The starting design is a 94-residue minibinder modelled against a PqqD family protein from an unclassified Sphingomonas.

Target sequence: MDIAPDAIIVRTSEALATEVDGEVVLIRIEDGVYFGLDQIGTEIWRRLAAPKQVSVLFEELREHFEGDSGRIEQETLAFLAELAENRLVLPA

Starting design: MTREQLEEVIRAQAARLAEKYGLEIDAEAWIREYDRELEAHPDLSPEAVHVRFLYRKALEAAGQEGKTLEELREAYREAKGIPEDEQLLFRIEV

Predicted structure:
């Protein structure tokens, strides 16, 4: 799935989340599947607590993480696509 | 989510885990345990307590209590052949 920089992403209302030892655990309600996020995925998830434009998310992550900004954006897009494929986020 | 919706998820998970692992699970007892967890964690939302509770129960049913998220992630990565630096999201097999 290609996600445009001006897209606005929201968390699904059909999953519940908590943090365990600083990392997110999710349950997808429809079928009871659990997902875990690593530290970077957790930081991205925290920033989706309210609807977020993808380009704004990139800016926030560039300020938060040290590293190549192009790689940060690429990894973030891949992660958002994976969340969307698993029905954990949607376009607003 | 409403309290009623959270209870229904507890019942569904109890039924799923009982069937998957061949256990007898009293879902109403689980709801009472959930209430005690709520009282013990007034700093957390009901939804956060709910996921913590069910996640712990799922690990216990699977015989994986005490496993960390990192250990579960590594097992998933190895099973799927995922390079270490490409895993931000993984499925917890419980």
């Amino acid at each position: 799935m290609d996600i445009a920089p001006d897209a606005i992403i929201v968390r699904t209302s059909e999953a519940l989340a908590t943090e365990v030892d600083g990392e997110v655990v999710l349950i997808r309600i429809e079928d009871g599947v659990y997902f875990g996020l690593d530290q970077i995925g957790t930081e991205i998830w925290r920033r989706l607590a309210a609807p977020k434009q993808v380009s704004v998310l990139f800016e926030e992550l560039r300020e938060h993480f040290e590293g190549d900004s192009g790689r940060i954006e690429q990894e973030t897009l891949a992660f958002l696509a994976e969340l969307a494929e698993n029905r954990l986020v949607l376009p607003a | 989510m409403t309290r009623e919706q959270l209870e229904e998820v507890i019942r569904a998970q109890a039924a799923r885990l009982a069937e998957k692992y061949g256990l007898e699970i009293d879902a109403e007892a689980w709801i009472r345990e959930y209430d005690r967890e709520l009282e013990a964690h007034p700093d957390l939302s009901p939804e956060a307590v709910h996921v913590r509770f069910l996640y712990r129960k799922a690990l216990e049913a699977a015989g994986q209590e005490g496993k960390t998220l990192e250990e579960l992630r590594e097992a998933y990565r190895e099973a799927k052949g995922i390079p270490e630096d490409e895993q931000l999201l993984f499925r917890i097999e419980v």

Nothing here is measured in a lab: the structures and the effect of every change are computed predictions. Target residues are labelled as such, and all others belong to the binder.

The binder's third helix lies across the target's strands, with Val51 against target Leu16, Ala17, Thr18, Val25 and Ile27. Its tail pairs with a strand edge through backbone hydrogen bonds from Leu88, Phe90 and Ile92 to target Asp38, Gly36 and Tyr34, while Leu89 reaches toward the target's helices. Arg73 and Asp85 form salt bridges with target Glu23 and Arg71, respectively. This design is the current lead until a variant outperforms it.

## Variant 1

In p.Gln87Asn/p.Leu89His, the loop residue Gln87 only grazes target Asp38, whereas Leu89 nestles among target Phe35, Leu37, Phe79, Glu82 and Leu83. The pair is predicted to diminish binding. Asn87 hydrogen-bonds to target Glu75 and His89 to target Asp38, but most of the leucine's packing disappears. New polar bonds probably repay little of that lost hydrophobic burial.

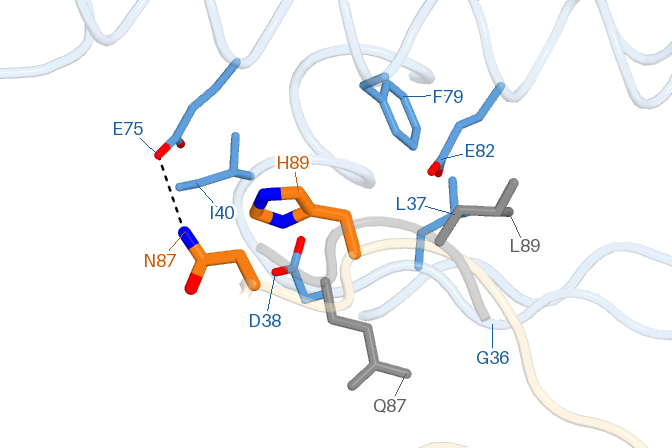
The p.Gln87Asn/p.Leu89His site near target Leu37, Asp38, Glu75 and Phe79, with old side chains gray, new ones orange and target residues blue. Here and below, any dashes link polar atoms that lie close in one sampled model; some don't hold up in repeat predictions, and the text doesn't count them.

## Variant 2

Next comes p.Glu39Ala/p.Leu88Val/p.Ile92Leu. Glu39 has no lasting target contact, Leu88 touches target Asp38, Ile40 and Phe79, and Ile92 lies along target Tyr34 to Gly36. Predicted binding diminishes. Val88 loses its backbone bond and its packing, and Leu92 retains only target Tyr34. A looser tail is a plausible cause.

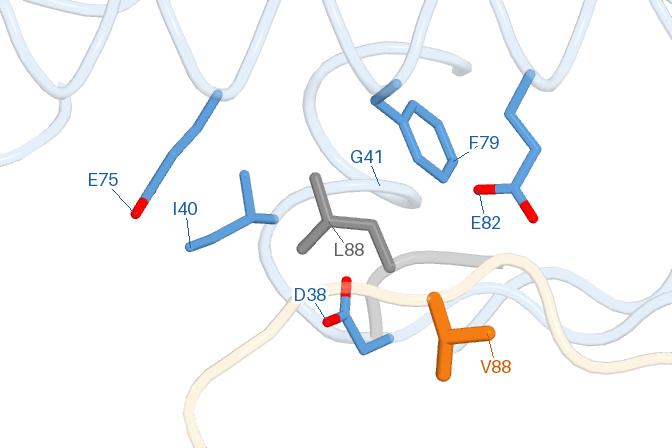
The p.Leu88Val replacement beside target Asp38, Ile40 and Phe79.

## Variant 3

Two third-helix positions change in p.Val51Ile/p.Leu54Phe: Val51, seated on the target's strands, and Leu54, whose backbone hydrogen-bonds to target Tyr34. This variant is predicted to diminish binding sharply. Ile51 loses target Val25, and Phe54 settles against target Tyr34 while Tyr55 loses that contact. The added bulk may unseat the helix.

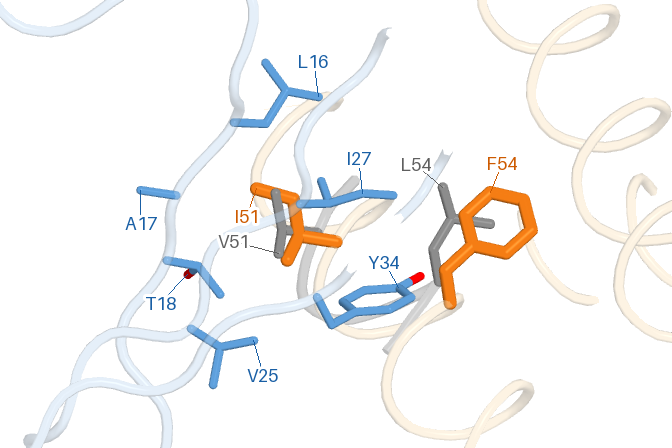
The p.Val51Ile/p.Leu54Phe pair with target Thr18, Val25, Ile27 and Tyr34.

## Variant 4

In p.Gln13His/p.Tyr55Leu/p.Gln87Pro, the first helix's Gln13 rests on target Ile27, Tyr55 covers target Val20, Val25 and Tyr34, and Gln87 brushes target Asp38. Together they are predicted to boost binding, and all three carry forward into the current lead.

His13 adds contacts with target Gly32 and Tyr34, while Leu55 keeps target Val25 and Tyr34. Pro87 sits against target Ile40, Ile44, Glu75 and Phe79. Its ring may both cover this largely nonpolar helical patch and stiffen the loop, though no replacement can be credited alone.

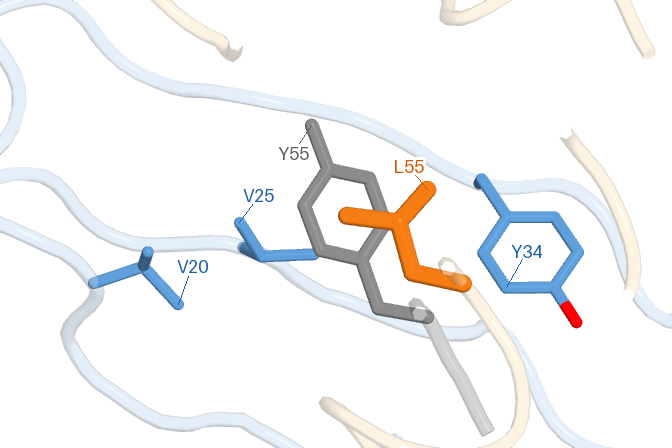
The p.Tyr55Leu replacement among target Val20, Val25 and Tyr34.

## Variant 5

The replacements p.Ala58Trp/p.Pro87Asn/p.Leu89Phe involve Ala58 on target Tyr34, Pro87 on the helical patch, and Leu89 in the pocket around target Phe35 and Leu83. A steep drop in binding is predicted. Trp58 and Phe89 keep their predecessors' partners, but Asn87 leaves the patch and Val94 loses target Tyr34. Both the uncovered patch and crowding by larger rings could contribute.

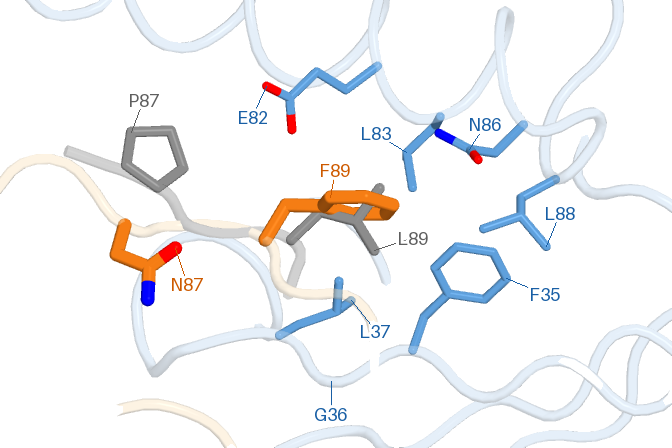
The p.Pro87Asn/p.Leu89Phe changes, shown with target Phe35, Leu37, Glu82 and Leu83.

## Variant 6

Before p.Arg52Met/p.Phe90Leu, Arg52 hydrogen-bonds to the backbone of target Glu19 and touches target Val20, and Phe90 covers target Gly36 and Leu37. The change is predicted to diminish binding greatly. Methionine cannot make the arginine's hydrogen bond, and Leu90 keeps its strand pairing but loses target Leu37. Glycine leaves an open surface that a flat ring probably covers better.

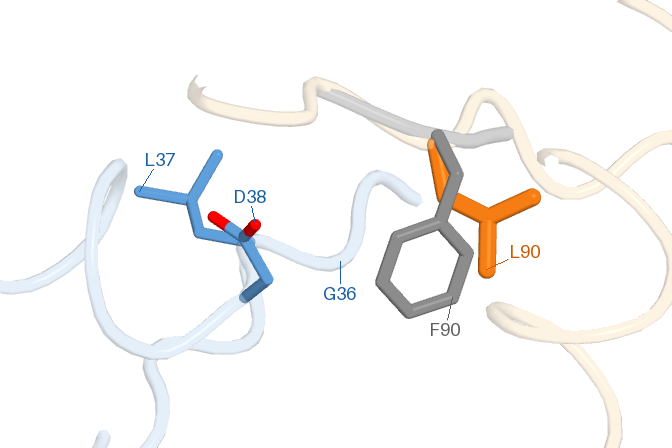
The p.Phe90Leu replacement alongside target Gly36, Leu37 and Asp38.

## Variant 7

With p.His13Thr/p.Ala48Thr/p.Glu86His, the outgoing residues are His13 on target Ile27, Gly32 and Tyr34, Ala48 just reaching target Thr18, and Glu86 near the like-charged target Glu75. Binding is predicted to diminish. Thr48 and His86 gain hydrogen bonds to target Thr18 and Glu75, respectively, but Thr13 only skims target Ile27. Lost packing there and at several other positions may outweigh the gains.

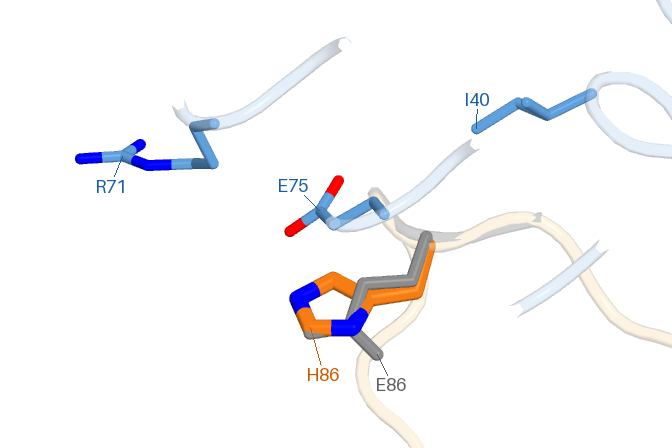
The p.Glu86His replacement near target Ile40, Arg71 and Glu75.

## Variant 8

Three aromatics enter with p.Glu86Tyr/p.Leu88Phe/p.Val94Tyr, where Glu86 touches target Glu75, Leu88 bonds to target Asp38, and Val94 rests on target Tyr34. They are predicted to diminish binding substantially. Those partners remain, and Tyr94 adds a hydrogen bond to the backbone of target Gly32. However, Asp85 loses its salt bridge and both Ala58 and Leu89 lose contacts, suggesting that the rings disturb the surrounding fit.

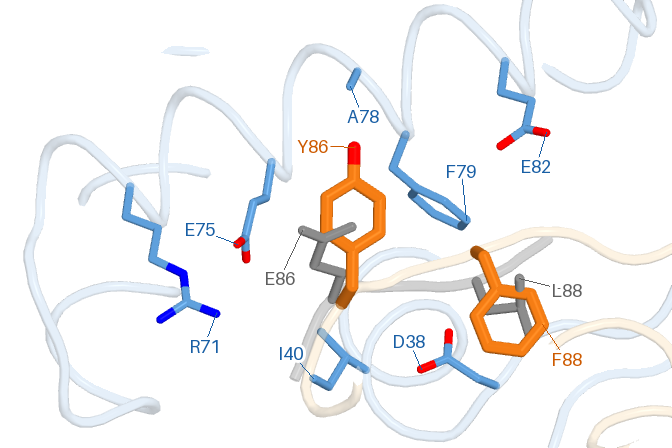
The p.Glu86Tyr/p.Leu88Phe pair near target Asp38, Arg71, Glu75 and Phe79.

## Variant 9

The third helix carries p.Glu47Val/p.Arg52Met/p.Leu54Arg. Glu47 leans on target Leu16, Arg52 bonds to target Glu19, and Leu54 contacts target Ile27 and Tyr34. The prediction is for diminished binding. Arg54 preserves the leucine's contacts, but Val47 and Met52 hardly reach the target. The arginine's backbone hydrogen bond at position 52 is missing again, a possible cost shared with variant 6.

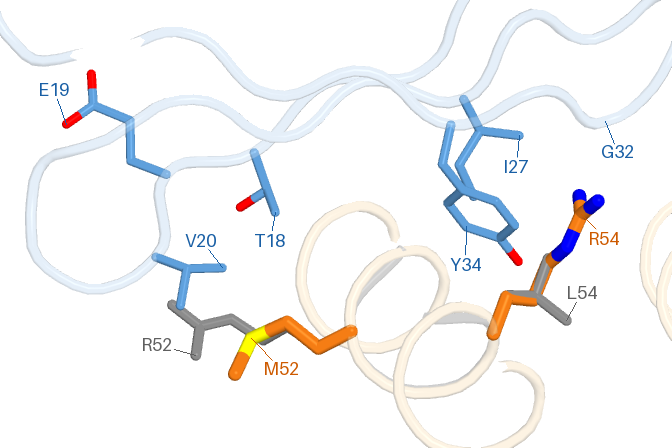
The p.Arg52Met/p.Leu54Arg changes with target Glu19, Val20, Ile27 and Tyr34.

## Variant 10

In p.Val51Ala/p.Leu88Ile, Val51 starts in its broad seat on the strands and Leu88 against target Asp38. Predicted binding falls markedly. Ile88 keeps the leucine's contacts, although neighbouring Leu89 loses target Phe79. Ala51 retains only target Thr18, probably leaving a cavity. Alongside variant 3, this suggests a site sized for valine, though neither variant isolates it.

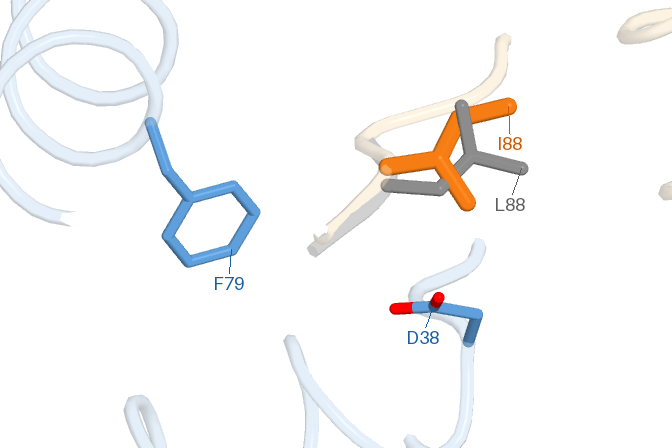
The p.Leu88Ile replacement beside target Asp38 and Phe79.

## Variant 11

The pair p.Trp30Tyr/p.Leu69Gln alters Trp30, which makes no persistent target contact, and the fourth helix's Leu69, which lies on target Val20 and Val25. It is predicted to diminish binding. Gln69 hydrogen-bonds to the backbones of target Val24 and Leu37 but gives up target Val20. An amide may suit the valines poorly, or Tyr30 may affect the binder's own fold.

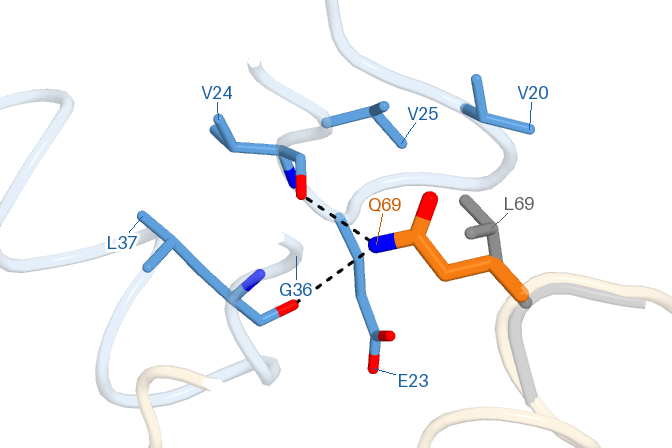
The p.Leu69Gln replacement with target Val20, Val24, Val25 and Leu37.

## Variant 12

In p.Leu55Glu/p.Glu84Leu, Leu55 sits on target Val25 and Tyr34, while Glu84 lightly touches target Asp38 and Ile40. Binding is predicted to diminish severely. The complex cannot be modelled reliably, so the new contacts are unknown. Burying a carboxylate against nonpolar side chains is a plausible penalty.

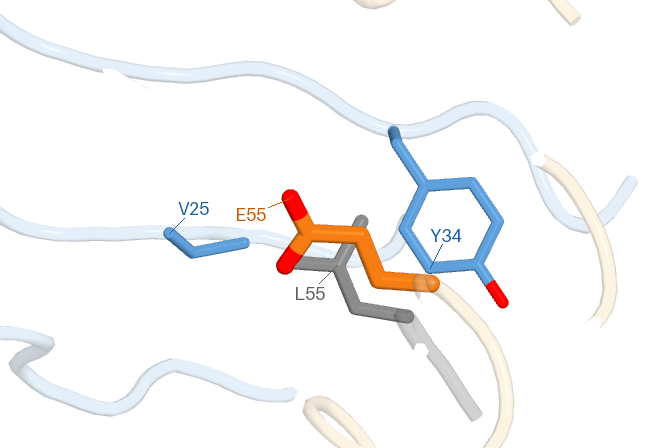
The p.Leu55Glu site with target Val25 and Tyr34.

## Variant 13

The two ends of the chain change in p.Leu6Asn/p.Val94Tyr, with Leu6 touching target Leu16 and Val94 touching target Tyr34. A large loss of binding is predicted. Asn6 no longer holds the target, while Tyr94 repeats its bond to target Gly32. Lost hydrophobic packing may matter, but the tyrosine, shared with variant 8, is also suspect.

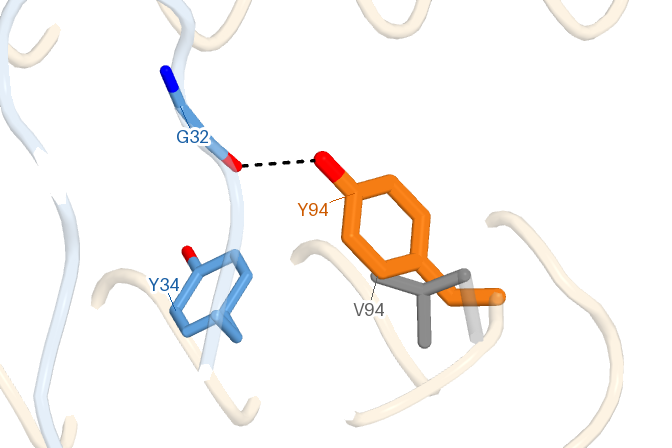
The p.Val94Tyr replacement next to target Gly32 and Tyr34.

## Variant 14

Before p.Arg16Ser/p.Leu55Lys, Arg16 bonds to the backbone of target Glu30 and rests on target Asp31, and Leu55 covers target Val25 and Tyr34. This combination is predicted to diminish binding strongly. Ser16 loses touch with the acidic loop. Lys55 keeps the leucine's partners but brings a charge to them; taken with variant 12, this suggests that neither charge suits the site.

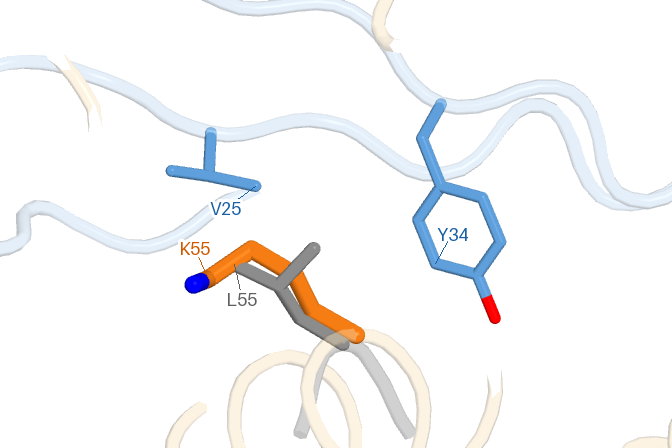
The p.Leu55Lys replacement against target Val25 and Tyr34.

## Variant 15

Next is p.Ala58Met/p.Leu89Phe/p.Phe90Lys, affecting Ala58 on target Tyr34, Leu89 in its pocket, and Phe90 over target Gly36 and Leu37. Predicted binding diminishes drastically, and no dependable arrangement of the complex emerges. Changing two adjacent hydrophobic strand residues may undermine the tail's pairing, but there are no contacts to confirm this.

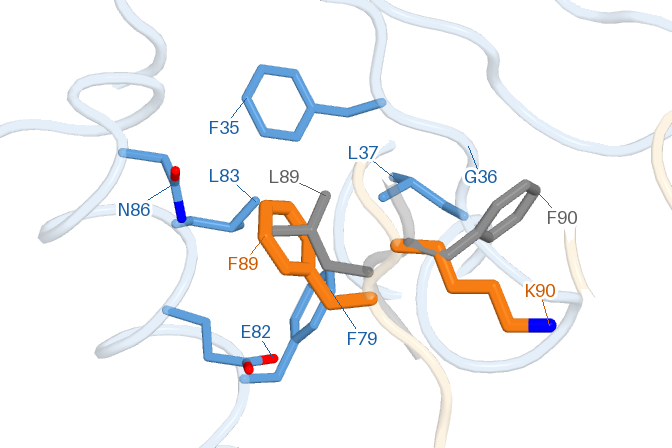
The p.Leu89Phe/p.Phe90Lys site with target Phe35, Gly36, Leu37 and Phe79.

## Variant 16

Neither fourth-helix residue changed by p.Leu72Arg/p.Glu74Asp has a stable target contact. The pair is predicted to leave binding essentially unchanged, and the current lead stays. The new side chains also stay clear of the target, which probably explains the tolerance, although Leu69 and Leu89 each shed a contact.

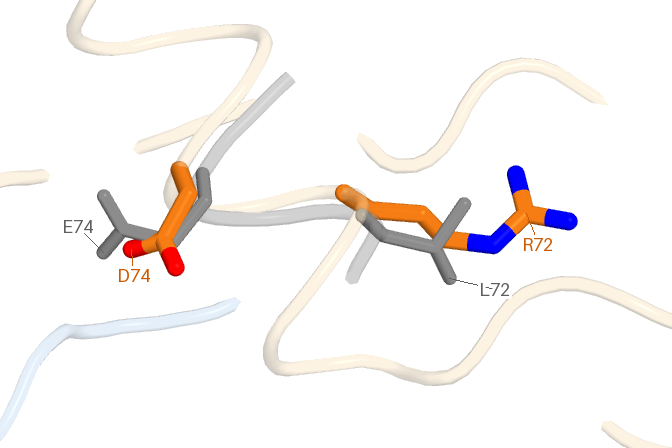
The p.Leu72Arg/p.Glu74Asp pair, with no target residue near enough to draw.

## Variant 17

In p.Glu19Arg/p.Arg91Pro, the first helix's Glu19 does not engage the target, while Arg91 in the tail strand touches target Val33. These replacements are predicted to boost binding, and both join the current lead.

Arg19 makes no lasting contact, and Pro91 only brushes target Tyr34 and Phe35. Arg16 gains target Gly32, while Met1, Glu47 and His50 lose packing. The contacts do not explain the gain. Proline might preorganize the tail, or Arg19 might favor the acidic target from a distance.

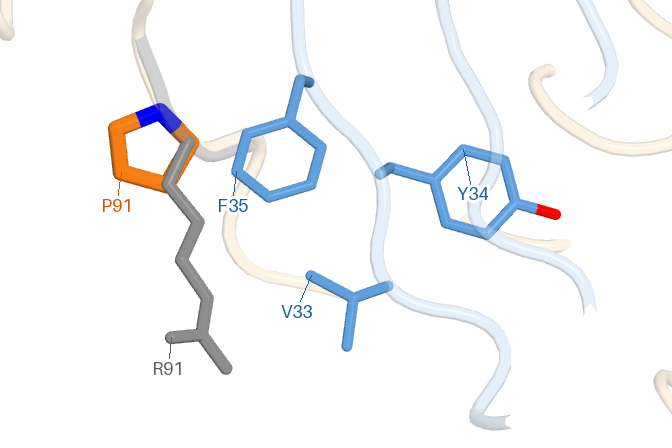
The p.Arg91Pro replacement beside target Val33, Tyr34 and Phe35.

## Variant 18

With p.Met1Leu/p.Pro87Trp/p.Leu88Asn, the old residues are Met1 grazing target Leu16, Pro87 on the helical patch, and Leu88 against target Asp38. The set is predicted to diminish binding heavily. Leu1 gains packing on target Leu16 and Ile29, and Asn88 keeps the backbone pairing and touches target Phe79. Trp87, however, leaves the patch, as Asn87 does in variant 5, suggesting that proline's shape matters more than hydrophobic bulk.

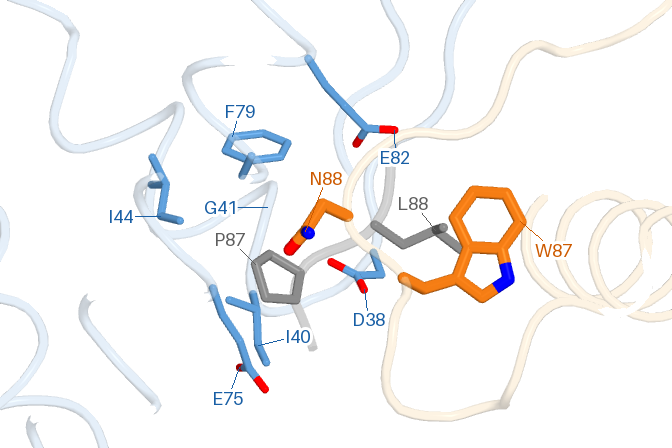
The p.Pro87Trp/p.Leu88Asn changes near target Asp38, Ile40, Ile44 and Phe79.

## Variant 19

In p.Leu54Met/p.Ala58Lys, Leu54 touches target Ile27 and bonds through its backbone to target Tyr34, on which Ala58 rests. Diminished binding is the predicted result. Both new side chains contact target Tyr34, but Val94 loses it, as it does with Trp58 in variant 5. A long residue at position 58 may displace the tail's end.

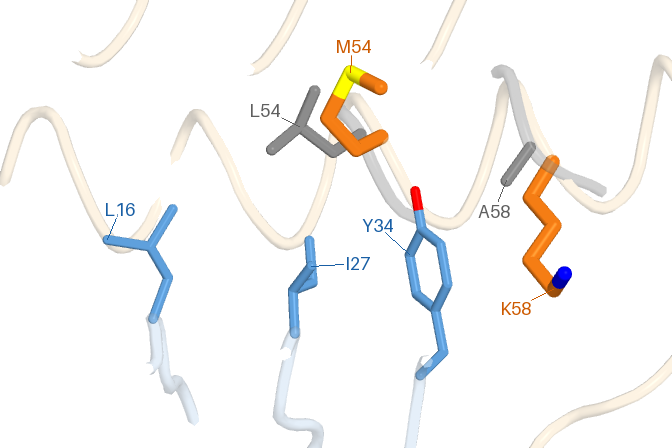
The p.Leu54Met/p.Ala58Lys pair with target Leu16, Ile27 and Tyr34.

## The resulting design

The best design overall is variant 17, carrying p.Gln13His/p.Glu19Arg/p.Tyr55Leu/p.Gln87Pro/p.Arg91Pro. It is predicted to bind far better than the starting design, with a confidently modelled interface.

Final sequence: MTREQLEEVIRAHAARLARKYGLEIDAEAWIREYDRELEAHPDLSPEAVHVRFLLRKALEAAGQEGKTLEELREAYREAKGIPEDEPLLFPIEV

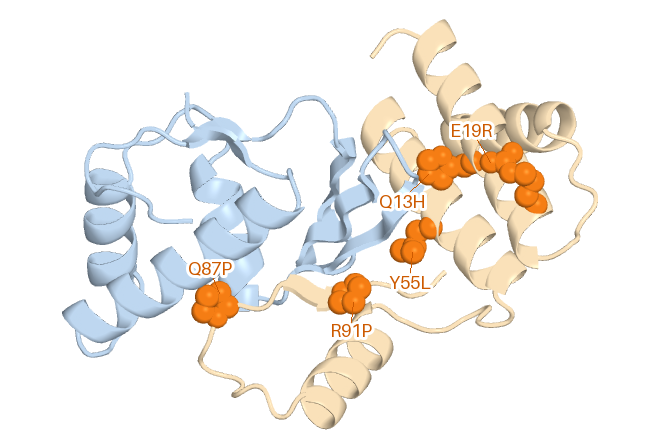
The whole final complex, with the target pale blue, the binder pale orange and side chains that differ from the start as orange spheres.

## What this target wants

Every variant combines replacements, so preferences at single positions remain inferences. Over the target's strands, the predictions favor closely fitted nonpolar side chains: valine at binder position 51, leucines at 54, 55 and 69, and a small alanine at 58. His13 adds cover around target Ile27 and Tyr34.

In the tail, they favor backbone pairing with target Tyr34, Gly36 and Asp38, supported by Leu88, an aromatic Phe90, Ile92 and a compact Val94. Pro87 suits the patch around target Ile40 and Phe79, and Leu89 the pocket around target Phe35 and Leu83. Pro91 and Arg19 are favored as a pair, for uncertain reasons.

At the rim, the favored design places arginines near acidic stretches: Arg16 and Arg52 bond to the target's backbone, while Arg73 and Arg77 form salt bridges with target Glu23 and Asp38. Asp85 pairs with target Arg71.

The predictions argue against charge at position 55, resizing position 51, enlarging 58, 89 or 94, and removing the proline at 87. They also discourage trading snug nonpolar packing for an extra hydrogen bond.